# A minibinder at the strand edge of bacterial D-aminoacyl-tRNA deacylase

## The starting design

The starting design was a 68-residue minibinder modelled against bacterial D-aminoacyl-tRNA deacylase, an enzyme that removes D-amino acids from tRNA.

Target sequence: MRVVVQRVSAAQVVVDGAAVGSIDHGMLVLVGFTDGDDAAQLRWMADKLGGLRIFEDDQGKMNLSVTEIGGSVLLVPNFTLYADCQKGRRPSFSRAAEPSIATELFNGFCDLLQESGLQIAKGVFGAYMQVSLCNDGPVTFIIDSPK

Starting binder sequence: GFVVEMEAEDRSGNVARVTARRDASGKRVHVETIRPSNFSPMALVEAQRIAADALERRISVKRVRLNH

This is the structural model for those sequences.
Amino acid sequence: MRVVVQRVSAAQVVVDGAAVGSIDHGMLVLVGFTDGDDAAQLRWMADKLGGLRIFEDDQGKMNLSVTEIGGSVLLVPNFTLYADCQKGRRPSFSRAAEPSIATELFNGFCDLLQESGLQIAKGVFGAYMQVSLCNDGPVTFIIDSPK
Amino acid sequence: GFVVEMEAEDRSGNVARVTARRDASGKRVHVETIRPSNFSPMALVEAQRIAADALERRISVKRVRLNH
């Protein structure tokens, strides 16, 4: 399981001209799943995101979590996180989980984050989404779950 | 003020629009991005970095093609 975390002052997902998820200050999280991902990876990543200290305190140091600032998390599924271009010029997605499995994992991940008390919004798996954001920083992290 | 308005193309030919500017305080860089959900995440991160750097250097960058 892999995520790309971006610190934002605002972010939004639009499908068919309508906003389906929107946040102010918080994190935009691009989420990708690989073969063998299960509930263990979901729990590890949910705990990691909830505790991630990427927001600035009164002294300008990244010491605060999204919860401590009262921020929100916008979750956007992204199968291209497991793109493999090493073998040629054409991207390969052979490491990405099957779409039906990835959908279940994504929904389970969103549920875990919501149950943990995080304020979440989400995109629509499989939809053609337009994603907009305003980076706060920019500050970006790439996180892989352990095996 | 100075604004960077840029198009970024990923390796698959998907296009993102990236706008970089300073906020009202002048102390922070705001990078606004609009892109399809299948735009490469690594290309997205690189495009945002390029736009922010161009803003700091006051360089006009209109279009980039990325290896992601």

The binder's third strand paired with a target strand, with backbone hydrogen bonds joining binder V31, T33, R35 and S37 to target N135, L133, V131 and M129, respectively. Helix 1 covered the adjoining surface. There, binder P41 rested against target L30, N78, T80 and L81, while binder M42, V45 and A52 met target I142, T140 and P138. Binder Q48 hydrogen-bonded to target Q6 and N135, and binder R28 formed a salt bridge with target D136.

All structures and outcomes were computed rather than measured, with each effect inferred by comparing how predicted interfaces scored. Every trial applied one edit to the binder that was the running best at the time.

## An outer loop and the pairing strand

The first trial, S12→H, left predicted binding essentially unchanged. The loop serine had only grazed target P91, and the histidine found no lasting partner. The position appeared to contribute little with either residue, and the starting design remained the running best.

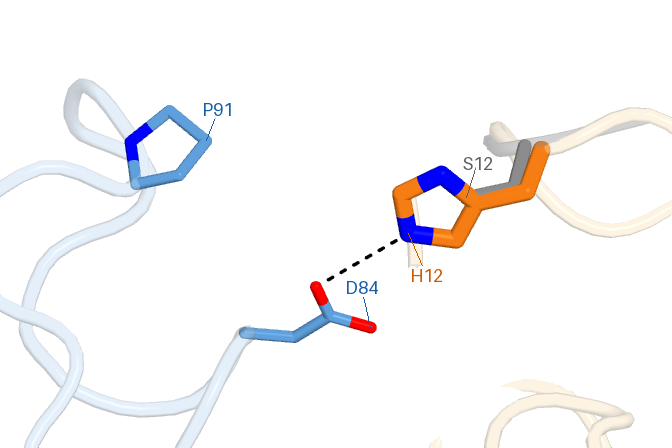
The binder's S12→H edit near target D84 and P91, with the old side chain in gray, the new one in orange and target residues in blue. Here and below, any dashes link polar atoms that lie close in one sampled model; the description keeps to bonds found in a majority of the models.

V31→F was predicted to be severely damaging. The valine in strand 3 had lain against target N135 and shared a backbone hydrogen bond with it, whereas the phenylalanine variant could not be placed reliably on the target. An aromatic ring was probably too bulky for this part of the pairing.

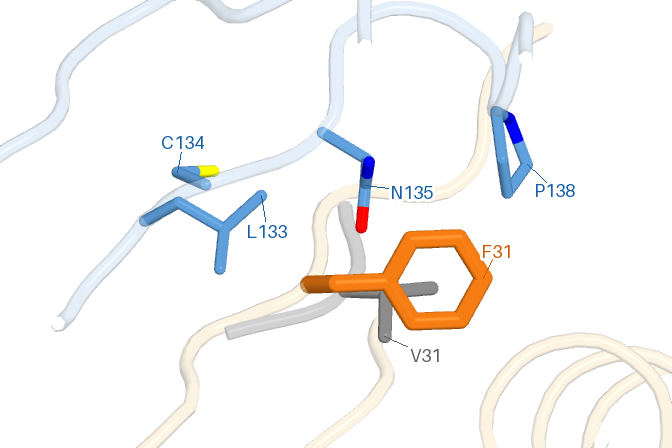
V31→F, overlaid on the earlier design's pose, with target L133, C134, N135 and P138.

With P36→F, predicted binding was greatly improved. The proline, further along strand 3, had touched only target Y128. Phenylalanine kept that contact and reached target Q130, while binder I34 also met Q130 and binder V31 met target P138. The ring offered a broad surface to these target side chains, and removing proline may also have favored a regular strand. This variant became the running best.

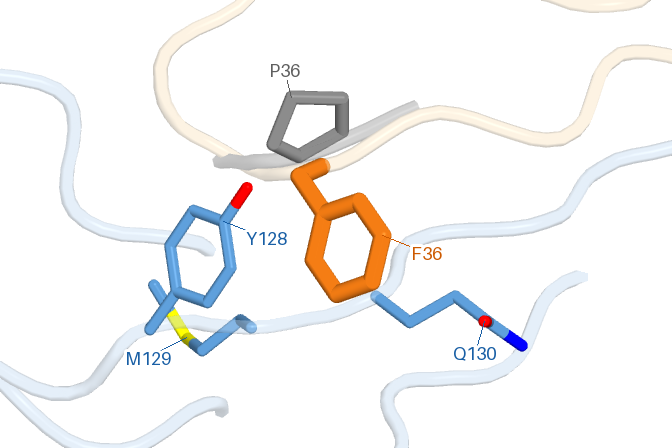
P36→F beside target Y128, M129 and Q130.

T33→A was predicted to weaken binding sharply. Alanine retained both the backbone hydrogen bond and the contact with target L133, so the local contacts did not explain the size of the loss. Elsewhere, binder Q48 lost its hydrogen bond to target N135, and binder I34 gained a contact with target S132. The branched threonine may have supported the strand and its surroundings better than alanine could, and it was retained.

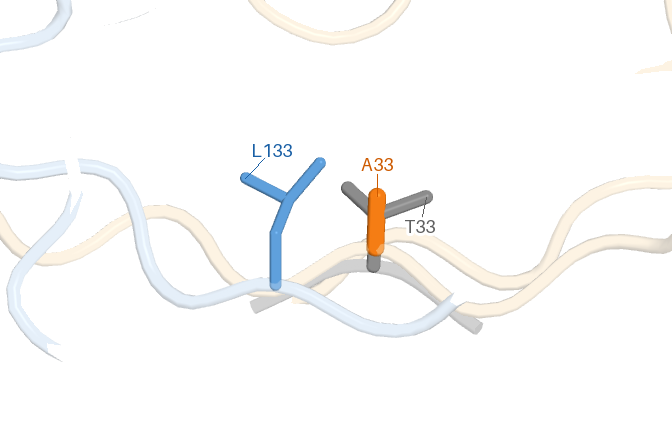
T33→A next to target L133.

## The polar site under helix 1 and the adjacent strand

Q48→E was predicted to be advantageous. Like glutamine, the glutamate on helix 1 hydrogen-bonded to target Q6 and N135, but it also engaged target T140. A carboxylate accepts hydrogen bonds through both oxygens, which plausibly suited this cluster of amide and hydroxyl donors. Binder H30 gained a hydrogen bond to target D136 and binder V29 a contact with target P138, although binder V31 and T33 eased away from target N135 and L133. The edit joined F36 in the running best.

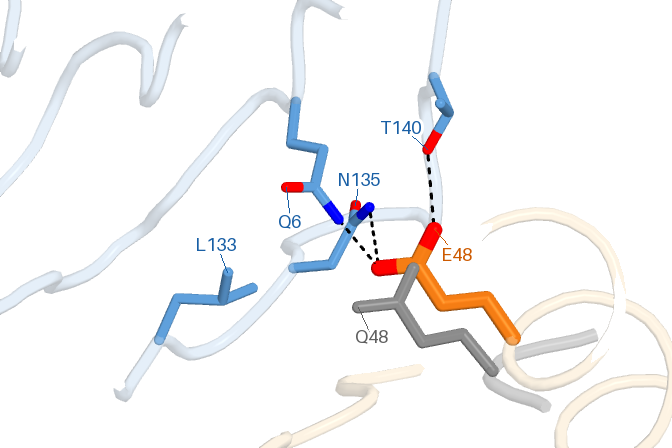
Q48→E among target Q6, L133, N135 and T140.

Predicted binding fell steeply with F36→T. In the running best, the phenylalanine spanned target Y128, M129 and Q130, but threonine reached only Y128. The hydrogen bond from binder H30 to target D136 also disappeared. Since threonine favors strands, the result suggested that the ring's coverage mattered here, beyond any benefit of removing proline.

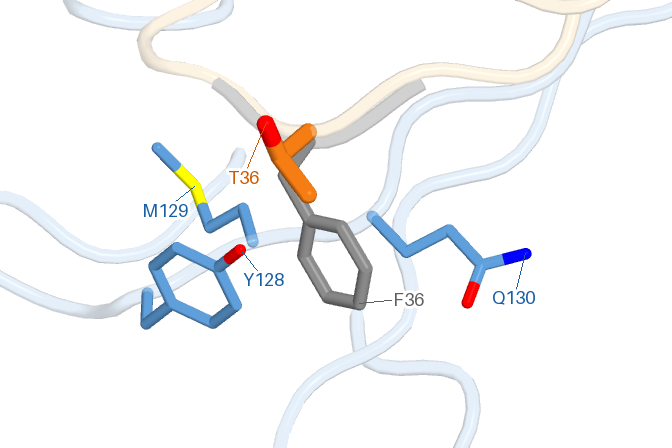
F36→T alongside target Y128, M129 and Q130.

V31→A was far inferior by the score. Valine had bonded through its backbone to target N135 and leaned on target P138, and the alanine variant yielded no dependable binding arrangement. With both a larger and a smaller residue disfavored, the position seemed to need the intermediate size and branched shape of valine.

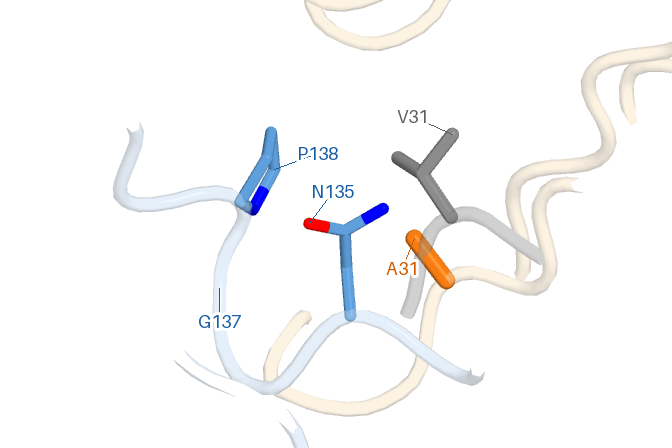
V31→A with target N135, G137 and P138.

H30→Q was predicted to be tolerated. Histidine had contacted target C134 and D136 and hydrogen-bonded to the latter, while glutamine kept only the C134 contact. The bond to D136 therefore appeared dispensable, perhaps because water competed for it. With no clear gain, the running best kept histidine.

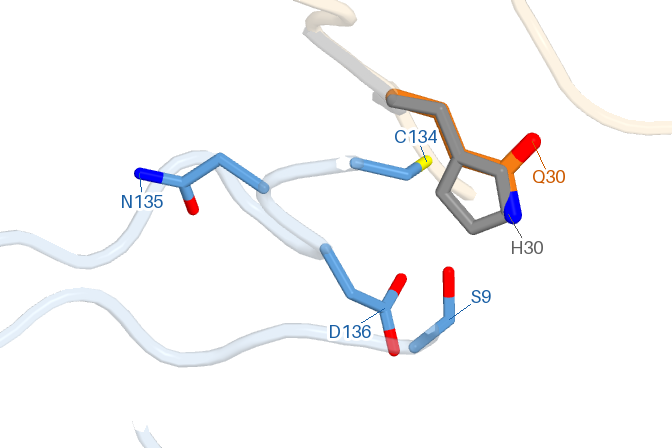
H30→Q near target S9, C134, N135 and D136.

V29→R was predicted to diminish binding greatly. Valine, near the start of strand 3, had made a backbone hydrogen bond with target G137 and nestled against target P138. Arginine preserved the backbone bond and added further interactions with G137, but gave up P138. Binder R11 gained contacts with target C85 and R89, while binder H30 loosened against target D136. A long, charged chain seemed a poor substitute for compact nonpolar contact with the proline ring.

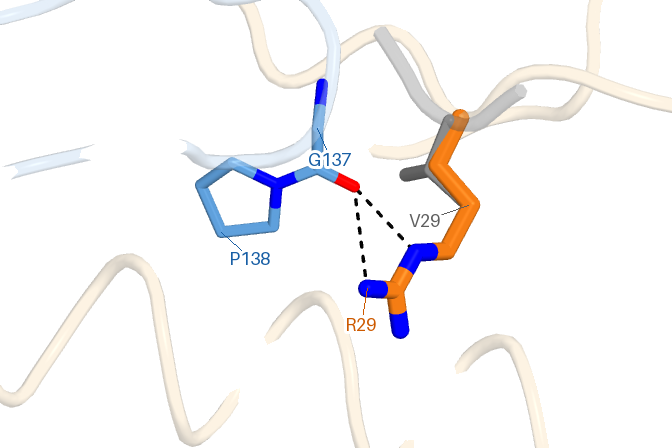
V29→R beside target G137 and P138.

## The helix face and the turn after strand 3

L44→Y reduced predicted binding markedly. The leucine on helix 1 had made only slight contact with target Q6, whereas tyrosine hydrogen-bonded to Q6 and pressed against both Q6 and target L30. These added contacts did not account for the loss. The ring may have crowded the site where binder E48 also engaged Q6, and leucine stayed.

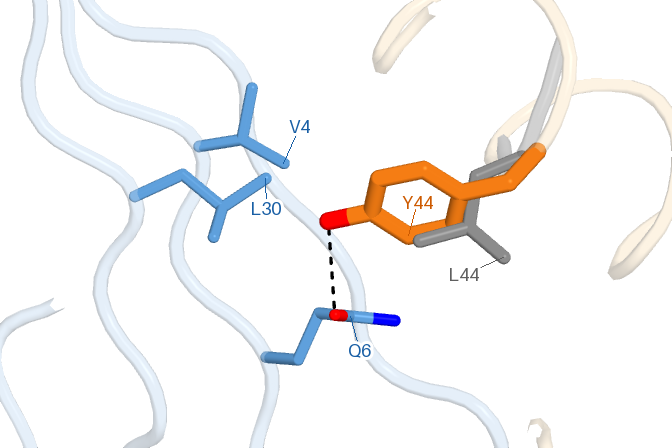
L44→Y facing target V4, Q6 and L30.

S37→W was predicted to weaken binding. Tryptophan preserved the loop's backbone bonds to target N78 and M129 and spread onto target F79, T80 and Y128. However, it lost the serine side chain's hydrogen bond to the M129 backbone. A small hydroxyl-bearing residue apparently suited this turn better than a large ring, despite the extra surface covered.

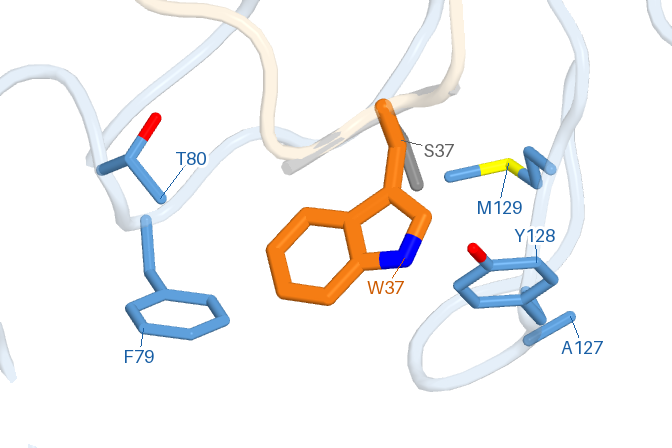
S37→W with target F79, T80, A127, Y128 and M129.

The next trial, E48→Y, was predicted to be highly damaging. Glutamate had linked target Q6, N135 and T140, and with tyrosine the complex could no longer be modelled with confidence. A rigid phenol probably could neither fit the space nor reproduce the hydrogen bonds available to glutamate or glutamine.

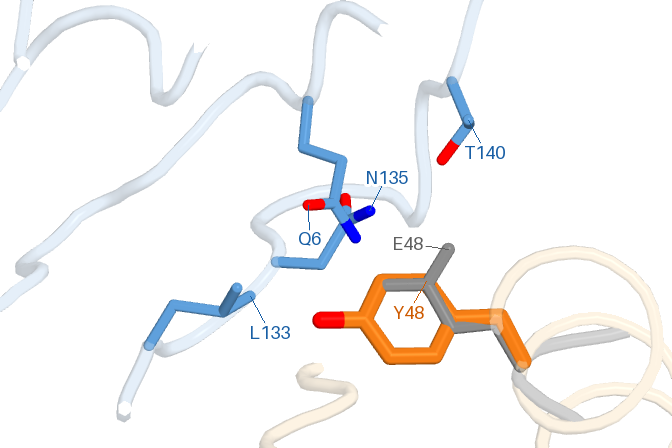
E48→Y, overlaid on the earlier design's pose, with target Q6, L133, N135 and T140.

F36→Y proved inferior by the score. Both rings lay across target Y128, M129 and Q130, so the contacts left the difference unexplained. The added hydroxyl may have been partly shielded from water without finding a partner. Phenylalanine was kept, although the predicted penalty was milder than for threonine.

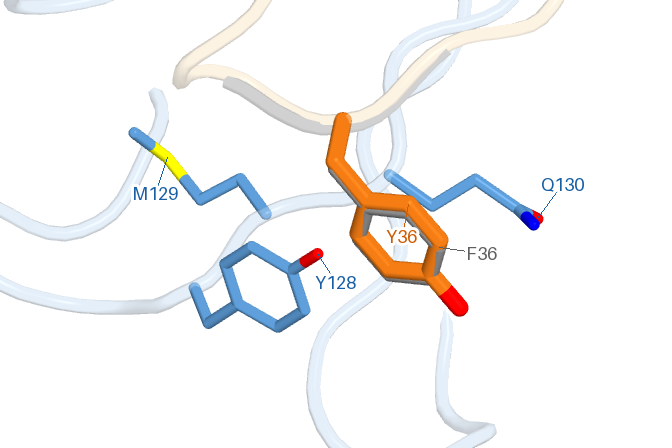
F36→Y against target Y128, M129 and Q130.

Predicted binding was about the same after N38→G. The loop asparagine had brushed target T80 and Y128, and glycine remained only marginally in touch with T80. This side chain seemed to add little to the interface, and the running best was not replaced.

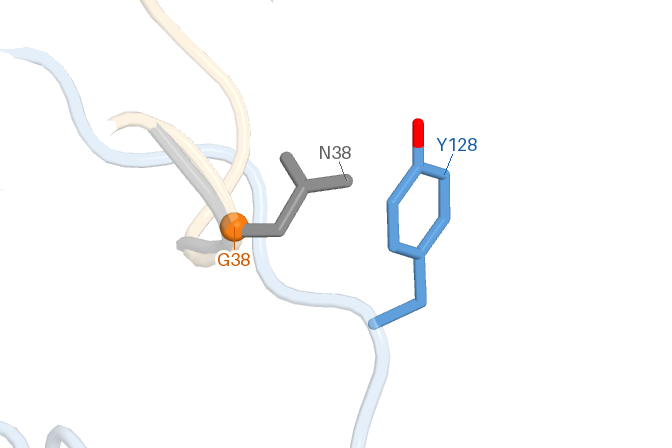
N38→G near target Y128.

## The inward-facing side of strand 3

R35→F was predicted to boost binding. Arginine had contacted target V131 and shared a backbone hydrogen bond with it. Phenylalanine maintained both interactions and extended to target L30 and L133, a nonpolar patch likely better matched to a ring than to a charged group. Binder T33 regained contact with target L133 and binder P41 with target L30, while binder F36 drew away from target M129. The variant became the running best, carrying F36 and E48 with it.

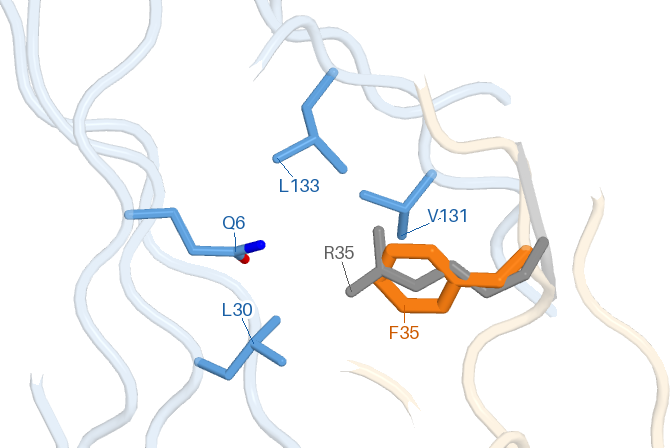
R35→F with target Q6, L30, V131 and L133.

V29→L reduced predicted binding. Leucine lost the backbone hydrogen bond to target G137 and the close fit against target P138, making only glancing contact with these residues and target N135. Binder H30 also let go of target D136. Together with the arginine result, this suggested that the position favored a short, branched side chain and that nonpolar character alone was insufficient. Valine was retained.

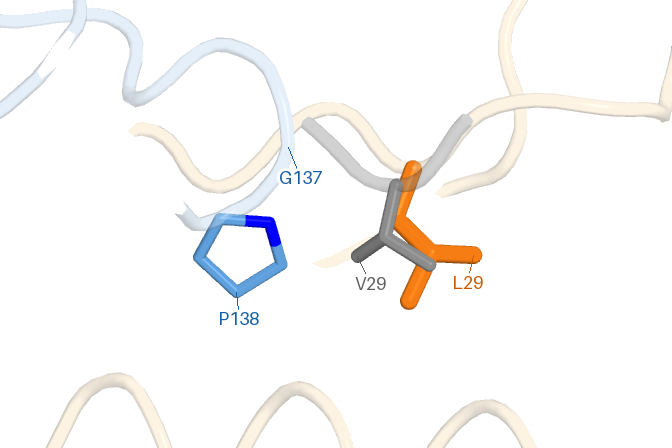
V29→L next to target G137 and P138.

## What the target asks of a binder

The overall best design combined P36→F, Q48→E and R35→F. Its interface was modelled with confidence, and its predicted binding was greatly improved over the start.

Final binder sequence: GFVVEMEAEDRSGNVARVTARRDASGKRVHVETIFFSNFSPMALVEAERIAADALERRISVKRVRLNH

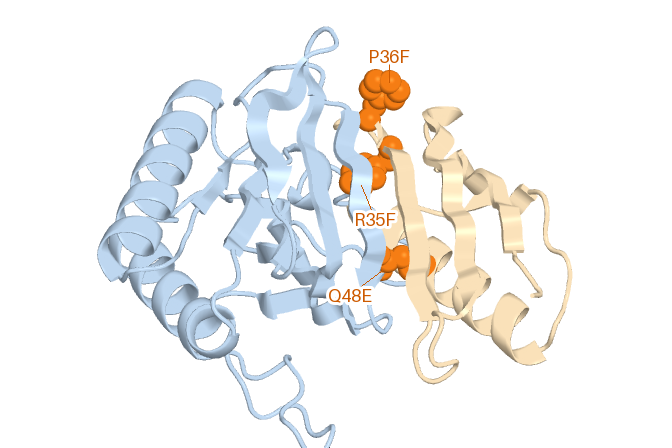
The whole final complex, with the target in pale blue, the binder in pale orange and the side chains that differ from the start as orange spheres.

The predictions favored a binder strand paired along target M129 to G137, with compact, branched residues at one end and aromatic residues at the other. Binder V29 and V31 suited target P138, and binder T33 suited target L133. Phenylalanine was preferred both at binder position 35, over target L30, V131 and L133, and at position 36, against target Y128 and Q130. Among polar contacts, the predictions favored a small serine at binder position 37, bonded to the target backbone, and glutamate at position 48, joining target Q6, N135 and T140. Binder P41, M42, V45 and A52 supplied nonpolar helix contacts but were never varied, while positions 12, 30 and 38 each tolerated the substitution tried.

The predictions argued against large rings at binder positions 31, 37, 44 and 48, longer chains at 29, alanine at 31 or 33, and threonine or tyrosine at 36. Added bulk was favored where it covered the target surface beside positions 35 and 36, but elsewhere new contacts were no guarantee of better predicted binding.